The target is a WGR domain-containing protein from Pseudomonadota, and the sequence used here may be just one domain of it. The binding site spans strand, helix and loop residues, mixing aromatic and aliphatic side chains with several arginines.

Target sequence: MVARARWETVQRWYEAELVRDLLGDWVLMRRWGSKTSRQHGELSHLVAGEAEGRQFIERINLVRLRRKPAYWRVY

Starting binder, a 124-residue nanobody: EVQLVESGGGVVQPGGSLRLSCAASGFTFGDYAMYWYRQAAGIERELIAAIEIGGYIYYVDSVKGRFTISRDNSENTMYLQMNSLRAEDTGLYYCARGRDGIDIPFFEDDVDSWGQGTLVTVSS

Co-folded model of the target and the binder:
């Protein structure tokens, strides 16, 4: 694990984690869900490198902070 | 003005196939993530497939391997190819545009534009 972030509202959560897998590929893992129902999802995909992965996390951060209601960053 | 118009719904037997289309207008289609939601009677709308600007694709587990989302940015159209249809696939299918372009909408309030819905009925 190289970087990770988590955002929450009272009822929702969103996570991103940047890892380097066993093949040496950079993978951004995204997960999201409800705190009050069983709705959830996940998506993992390749990124070109650590810098691209960290930039993706920062874009997610800007989007989550601008939601209504706004997410707050946990880590 | 943003418009999303679904088509291709209908009645089909179990095991059959159907292709839905979502025609988009009023915005730069290639700049937005696009989503298919499904609503069965008495249930909240469920995200079933998404295609992001960067080409990342999500499917809910219940449709993986059976449904294929795609988009044609030159035609401003998104598609959902549905194969091996089952009775539990019956519902109203909505095209949706994501509010911020890079996120997978998880909840209805992450969507900023909805189509009218097209009905899919899977029955013998």
């Amino acid at each position: 694990m190289v970087a990770r972030a988590r955002w929450e509202t009272v009822q929702r959560w969103y996570e991103a984690e940047l890892v380097r897998d066993l093949l040496g590929d950079w993978v951004l893992m995204r997960r999201w869900g409800s705190k009050t129902s069983r709705q959830h999802g996940e998506l993992s995909h390749l990124v070109a490198g650590e810098a691209e992965g960290r930039q993706f996390i920062e874009r997610i951060n800007l989007v989550r902070l601008r939601r209504k209601p706004a997410y707050w960053r946990v880590y | 003005e943003v418009q999303l118009v679904e088509s291709g719904g209908g009645v089909v037997q179990p095991g059959g196939s159907l292709r839905l289309s979502c025609a988009a207008s009023g915005f730069t289609f290639g700049d937005y993530a696009m989503y298919w939601y499904r609503q069965a009677a008495g249930i909240e709308r469920e995200l079933i497939a998404a295609i992001e600007i960067g080409g990342y694709i999500y499917y809910v587990d219940s449709v993986k391997g059976r449904f294929t989302i795609s988009r044609d940015n030159s035609e401003n159209t998104m598609y959902l190819q549905m194969n091996s249809l089952r009775a539990e696939d019956t519902g109203l299918y909505y095209c949706a545009r994501g509010r911020d372009g890079i996120d997978i909408p998880f909840f209805e309030d992450d969507v900023d534009s909805w189509g009218q819905g097209t009905l899919v009925t899977v029955s013998s």

All structures and binding effects here are computer predictions, not measurements. Numbering runs sequentially along each chain, without an antibody scheme. Each candidate makes one or more swaps in the reference, the best binder so far.

## Candidate 1: position 53

Does p.Ile53Ser, in CDR2, weaken or strengthen the association?

Result: It is predicted to strengthen it, and Ser53 joins the reference. Neither isoleucine nor the smaller, polar serine keeps steady contact with the target, so contacts don't explain the gain.

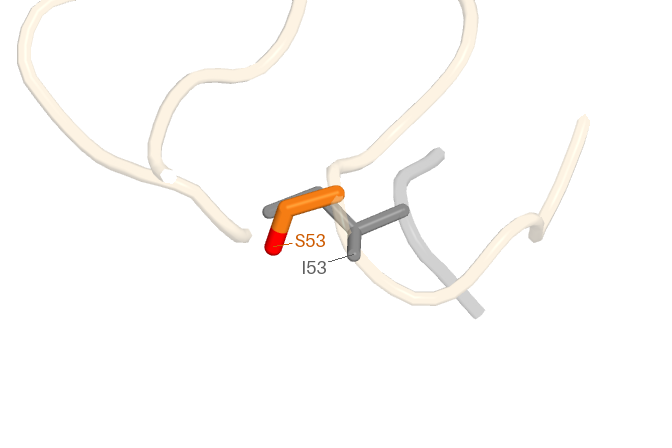
The p.Ile53Ser swap, old side chain gray and new orange; target residues, blue in other close-ups, are too distant to appear. In every panel, a dashed line is a polar contact in that particular model; some don't hold up in repeat predictions, and the text doesn't count them.

## Candidate 2: position 102

With p.Ile102Asp in CDR3, does the binder hold on any differently?

Result: Yes, its predicted hold is far weaker, so Ile102 stays. Isoleucine nestles against the target's helical Phe56, Arg59, Ile60 and Val63, while aspartate makes no lasting contact. This largely greasy patch probably suits a charged group poorly, even with an arginine present.

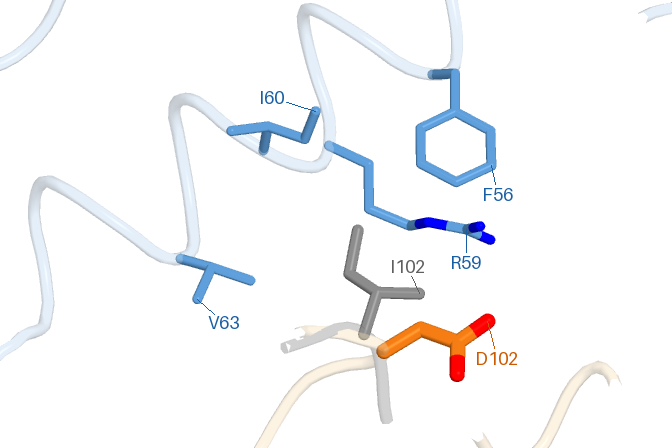
The p.Ile102Asp swap beside target Phe56, Arg59, Ile60 and Val63.

## Candidate 3: position 106

Is p.Phe106Lys, in CDR3, likely to harm binding?

Result: Yes, the predicted harm is large, and the swap is dropped. Lysine keeps phenylalanine's contacts with target Trp32 and Gln39 but loses His40, and binder Asp100 loses its salt bridge to target Arg67. A positive charge may be unwelcome on this arginine-rich surface.

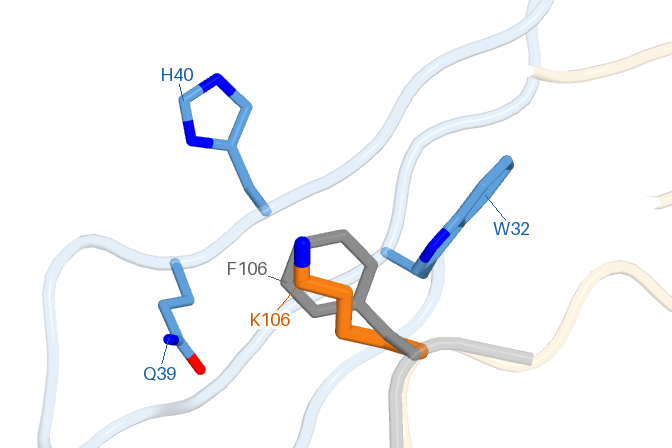
The p.Phe106Lys swap beside target Trp32, Gln39 and His40.

## Candidate 4: positions 58, 102 and 109

Do p.Tyr58Met in CDR2 and p.Ile102Trp and p.Asp109Trp in CDR3 give better affinity than the reference has?

Result: No, predicted affinity is far poorer, and none is kept. The original residues respectively touch target Trp32, cover the helical patch and pair with target Arg12. The variant cannot be placed reliably on the target, so its contacts are unknown and no single swap can be blamed.

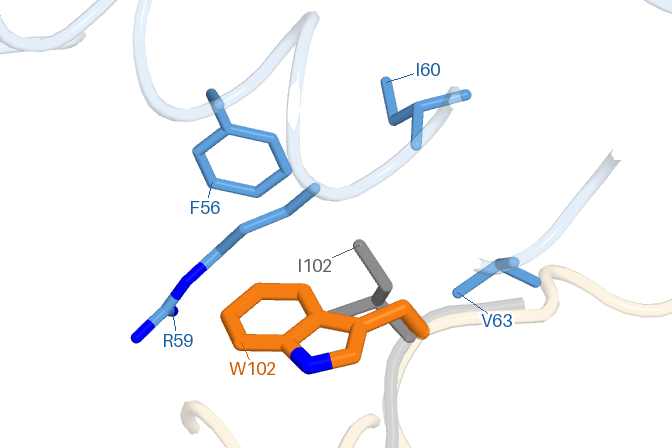
The p.Ile102Trp swap with target Phe56, Arg59, Ile60 and Val63.

## Candidate 5: position 104

Would p.Ile104Tyr, in CDR3, make binding weaker or stronger?

Result: Weaker, by prediction, so Ile104 stays. Tyrosine keeps the contact with target Trp32 and adds Leu43, but the bridge from binder Asp100 to target Arg67 disappears. The bulkier ring may nudge the loop out of its preferred fit.

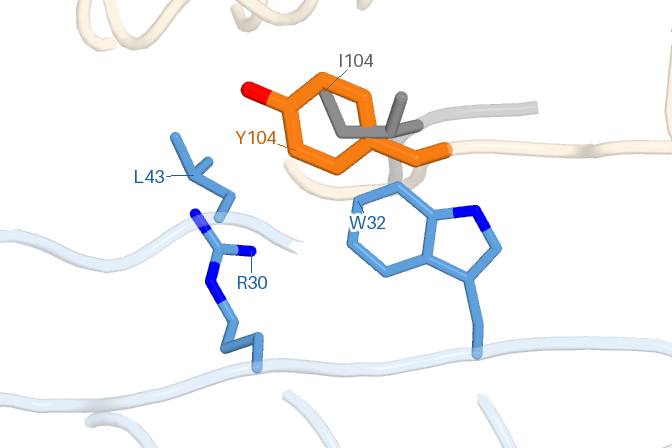
The p.Ile104Tyr swap beside target Arg30, Trp32 and Leu43.

## Candidate 6: position 106

What binding outcome should we expect from p.Phe106Gln?

Result: A predicted improvement, and Gln106 joins the reference. Glutamine still lies against target Trp32 and Gln39, trades His40 for Gly33, and adds a backbone hydrogen bond with Gln39. Binder Ile104 also reaches target Leu43. Given how lysine fared, the useful feature seems to be polarity without positive charge.

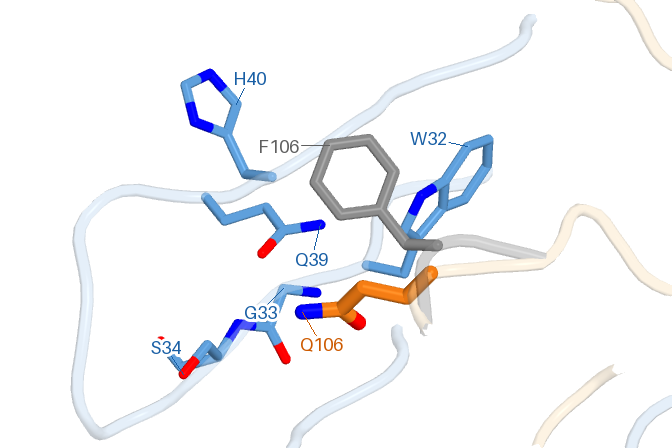
The p.Phe106Gln swap beside target Trp32, Gly33, Ser34, Gln39 and His40.

## Candidate 7: positions 56, 104 and 106

Do p.Tyr56Phe in CDR2 and p.Ile104Phe and p.Gln106Leu in CDR3 weaken or strengthen the association?

Result: They weaken the modelled association greatly and are discarded. Both phenylalanines keep their predecessors' target partners: His45 and Phe56 for binder position 56, Trp32 and Leu43 for 104. Leucine adds contact with target His40 but loses the backbone hydrogen bond with Gln39. That loss may contribute, though the three effects can't be separated.

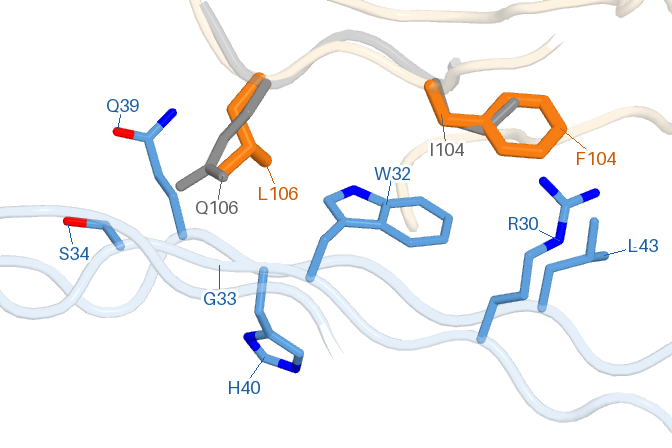
The p.Gln106Leu and p.Ile104Phe swaps near target Trp32, Gln39, His40 and Leu43.

## Candidate 8: position 101

If we swap in p.Gly101Ala, in CDR3, does the binder's hold change?

Result: Not really; the predicted hold is about the same, and the reference stands. Glycine has no stable contact, and alanine's methyl group only grazes target Arg59. Binder Asp110 loses a salt bridge to target Arg12 at no evident net cost.

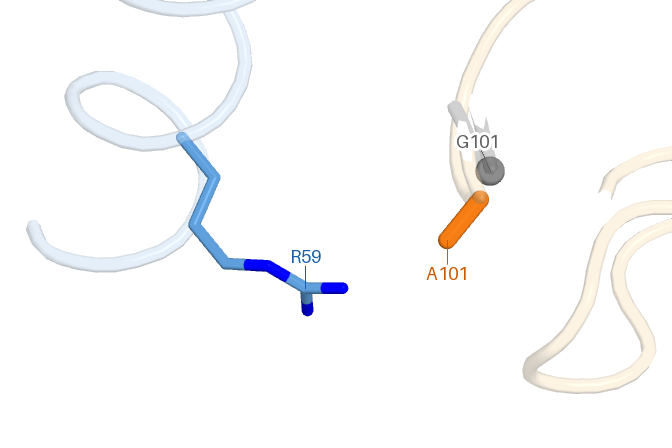
The p.Gly101Ala swap beside target Arg59.

## Candidate 9: position 108

Is p.Glu108Asp, in CDR3, likely to harm binding?

Result: No, it is predicted to be neutral, and Glu108 stays. The swap shortens the side chain while keeping its charge, and neither version steadily engages the target.

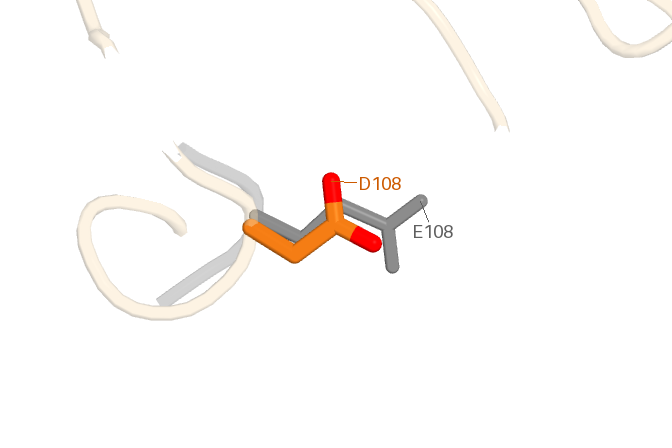
The p.Glu108Asp swap, with no target residue near enough to draw.

## Candidate 10: positions 56, 101 and 107

Do p.Tyr56Asn in CDR2 and p.Gly101Ala and p.Phe107Gln in CDR3 give better affinity?

Result: Yes, far better predicted affinity, and all three join the reference. Binder Asn56 gives up tyrosine's contact with target Phe56 but now hydrogen-bonds to His45. Binder Gln107 stays against target Arg12 and leaves Gln39, while Ala101 just brushes target Arg59.

Binder Gln106 also changes partners, losing its target Gly33 contact and Gln39 backbone bond to lean on Arg12 and hydrogen-bond with Tyr71. Binder Asp109 loses its bridge to target Arg12. The new hydrogen bonds plausibly help, but no swap earns sole credit, and alanine alone made little difference.

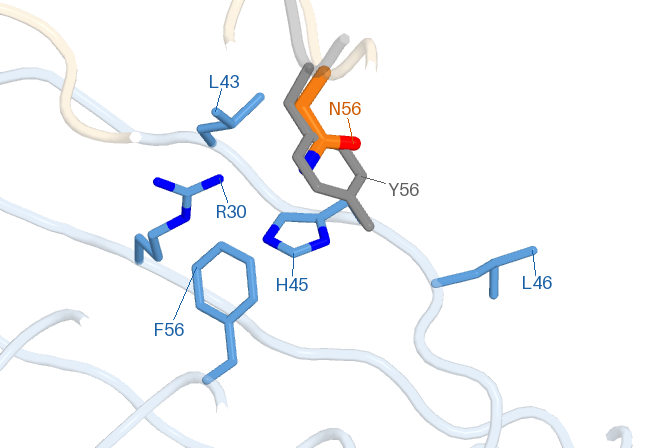
The p.Tyr56Asn swap beside target Arg30, Leu43, His45, Leu46 and Phe56.

## Candidate 11: positions 58, 103 and 104

Would p.Tyr58Phe in CDR2, with p.Asp103Ser and p.Ile104Val in CDR3, make binding weaker or stronger?

Result: Much weaker in the prediction, so none is kept. Binder Phe58 still meets target Trp32, but serine forfeits aspartate's salt bridges to target Arg64 and Arg67. Position 104 moves from target Trp32 and Leu43 to Tyr14 and Arg64. CDR3 appears to shift, perhaps because those bridges are gone, though any of the swaps could contribute.

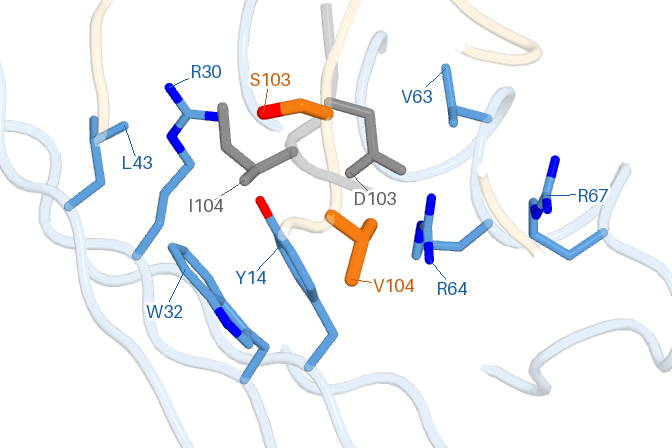
The p.Asp103Ser and p.Ile104Val swaps near target Tyr14, Trp32, Leu43, Arg64 and Arg67.

## Candidate 12: position 110

How is p.Asp110Gln, in CDR3, expected to compare with the reference?

Result: Predicted binding is impaired, so Asp110 stays. Its salt bridge to target Arg67 becomes a hydrogen bond. Binder Asp100 and Asp103 also lose their bridges to that arginine, and Gln106 loses its bond to target Tyr71. New links from binder Gln107 and Asp109 to target Arg67 apparently fail to compensate.

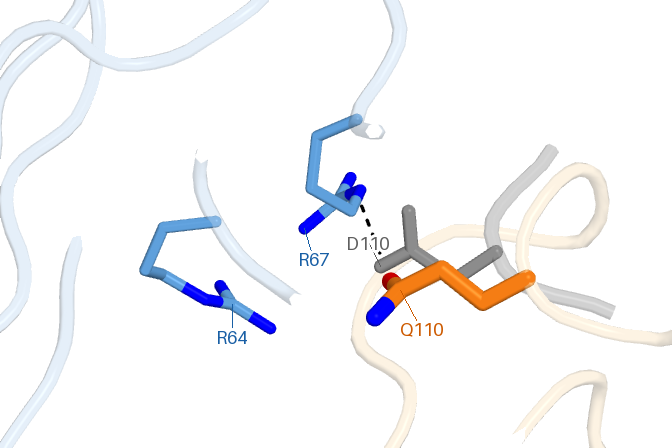
The p.Asp110Gln swap beside target Arg64 and Arg67.

## Candidate 13: position 106

Does p.Gln106Gly weaken or strengthen the association?

Result: It sharply weakens the computed association, and Gln106 remains. Glutamine hydrogen-bonds to target Arg12 and Tyr71 and rests on Trp32, whereas glycine merely skims Arg67. Binder Ile102 also slips off target Ile60 and Val63, suggesting that the missing side chain helped position the loop.

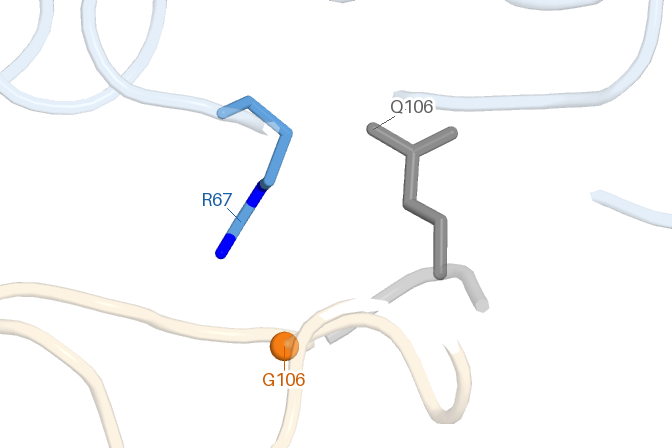
The p.Gln106Gly swap near target Arg67, with the old binder laid onto the new pose.

## Candidate 14: position 99

With p.Arg99Lys in CDR3, does the binder hold on any differently?

Result: Not appreciably, by prediction, and Arg99 stays. Both side chains are positive, and both make only glancing contact with target Arg67.

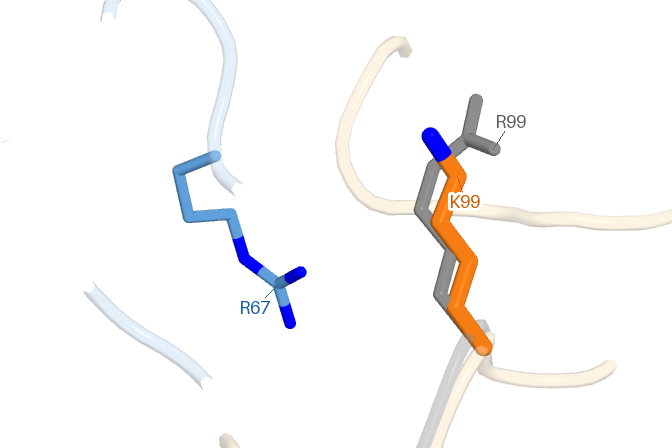
The p.Arg99Lys swap beside target Arg67.

## Candidate 15: position 57

Is p.Ile57Leu, in CDR2, likely to harm binding?

Result: No, the expected effect is neutral, and Ile57 stays. These similar hydrophobic residues both scarcely reach target Leu43.

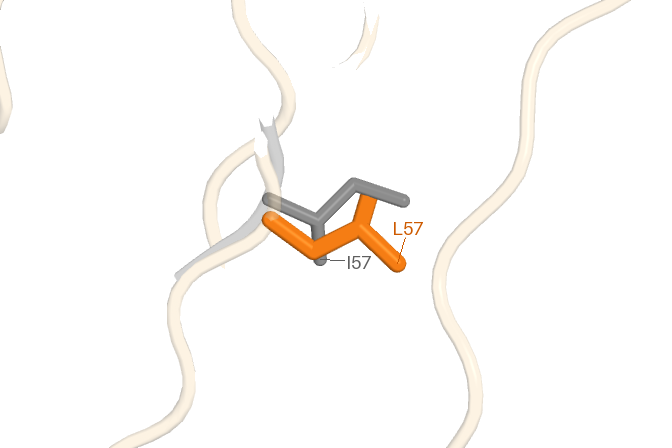
The p.Ile57Leu swap, with no target residue close enough to draw.

## Candidate 16: position 103

Does p.Asp103Met give better affinity than the reference has?

Result: No, computed affinity is far poorer, so Asp103 stays. Aspartate sits on target Val63 and bridges to Arg64 and Arg67, while uncharged methionine only brushes Tyr14, Arg30 and Leu43. Binder Ile104 also leaves target Trp32 and Leu43. This single swap echoes candidate 11, supporting the idea that the charge anchors CDR3.

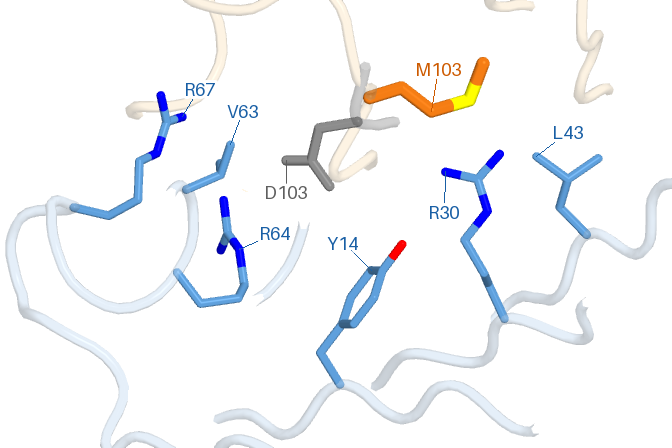
The p.Asp103Met swap among target Tyr14, Arg30, Leu43, Val63, Arg64 and Arg67.

## Candidate 17: position 102

Would p.Ile102Phe make binding weaker or stronger?

Result: Probably neither; predicted binding is roughly equal, and Ile102 stays. Phenylalanine covers the same target residues, Phe56, Arg59, Ile60 and Val63. Set beside the aspartate result, this suggests that hydrophobic character matters more here than exact shape.

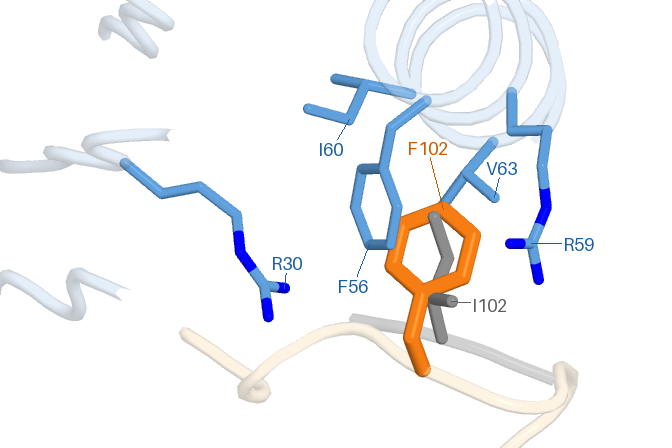
The p.Ile102Phe swap beside target Arg30, Phe56, Arg59, Ile60 and Val63.

## What this target wants

The best design is candidate 10, predicted to bind far better than the start. It carries p.Ile53Ser, p.Tyr56Asn, p.Gly101Ala, p.Phe106Gln and p.Phe107Gln.

Final sequence: EVQLVESGGGVVQPGGSLRLSCAASGFTFGDYAMYWYRQAAGIERELIAAIESGGNIYYVDSVKGRFTISRDNSENTMYLQMNSLRAEDTGLYYCARGRDAIDIPQQEDDVDSWGQGTLVTVSS

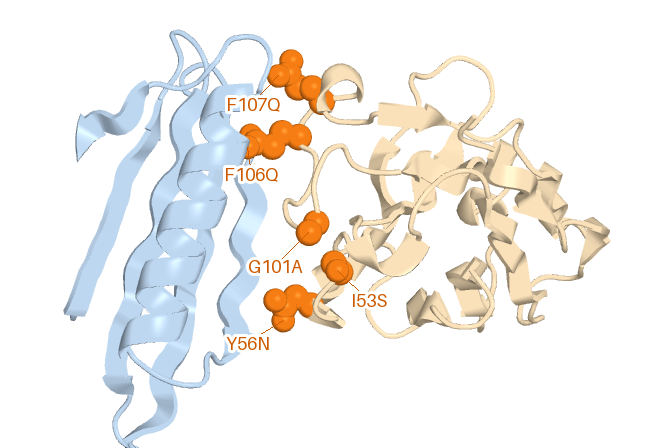
The final complex, target pale blue and binder pale orange, with side chains that differ from the start as orange spheres.

The predictions favor an acidic CDR3, with Asp100, Asp103 and Asp110 meeting the target's cluster of Arg64, Arg66 and Arg67. They also favor isoleucine or phenylalanine at binder position 102 against the helical patch, and isoleucine at 104 against target Trp32 and Leu43. At 106, neutral, hydrogen-bonding glutamine does best of the residues tried.

In CDR2, Glu52 pairs with target Arg30 and Tyr58 rests on target Trp32, though neither was tested alone. Binder Ser53 is favored for reasons the contacts don't reveal, and Asn56, Ala101 and Gln107 are favored as a set.

The predictions argue against removing the charge at binder positions 103 or 110, and against aspartate at 102, tyrosine at 104, or lysine or glycine at 106. Conservative swaps at the fringe, at 57, 99 and 108, are expected to change little.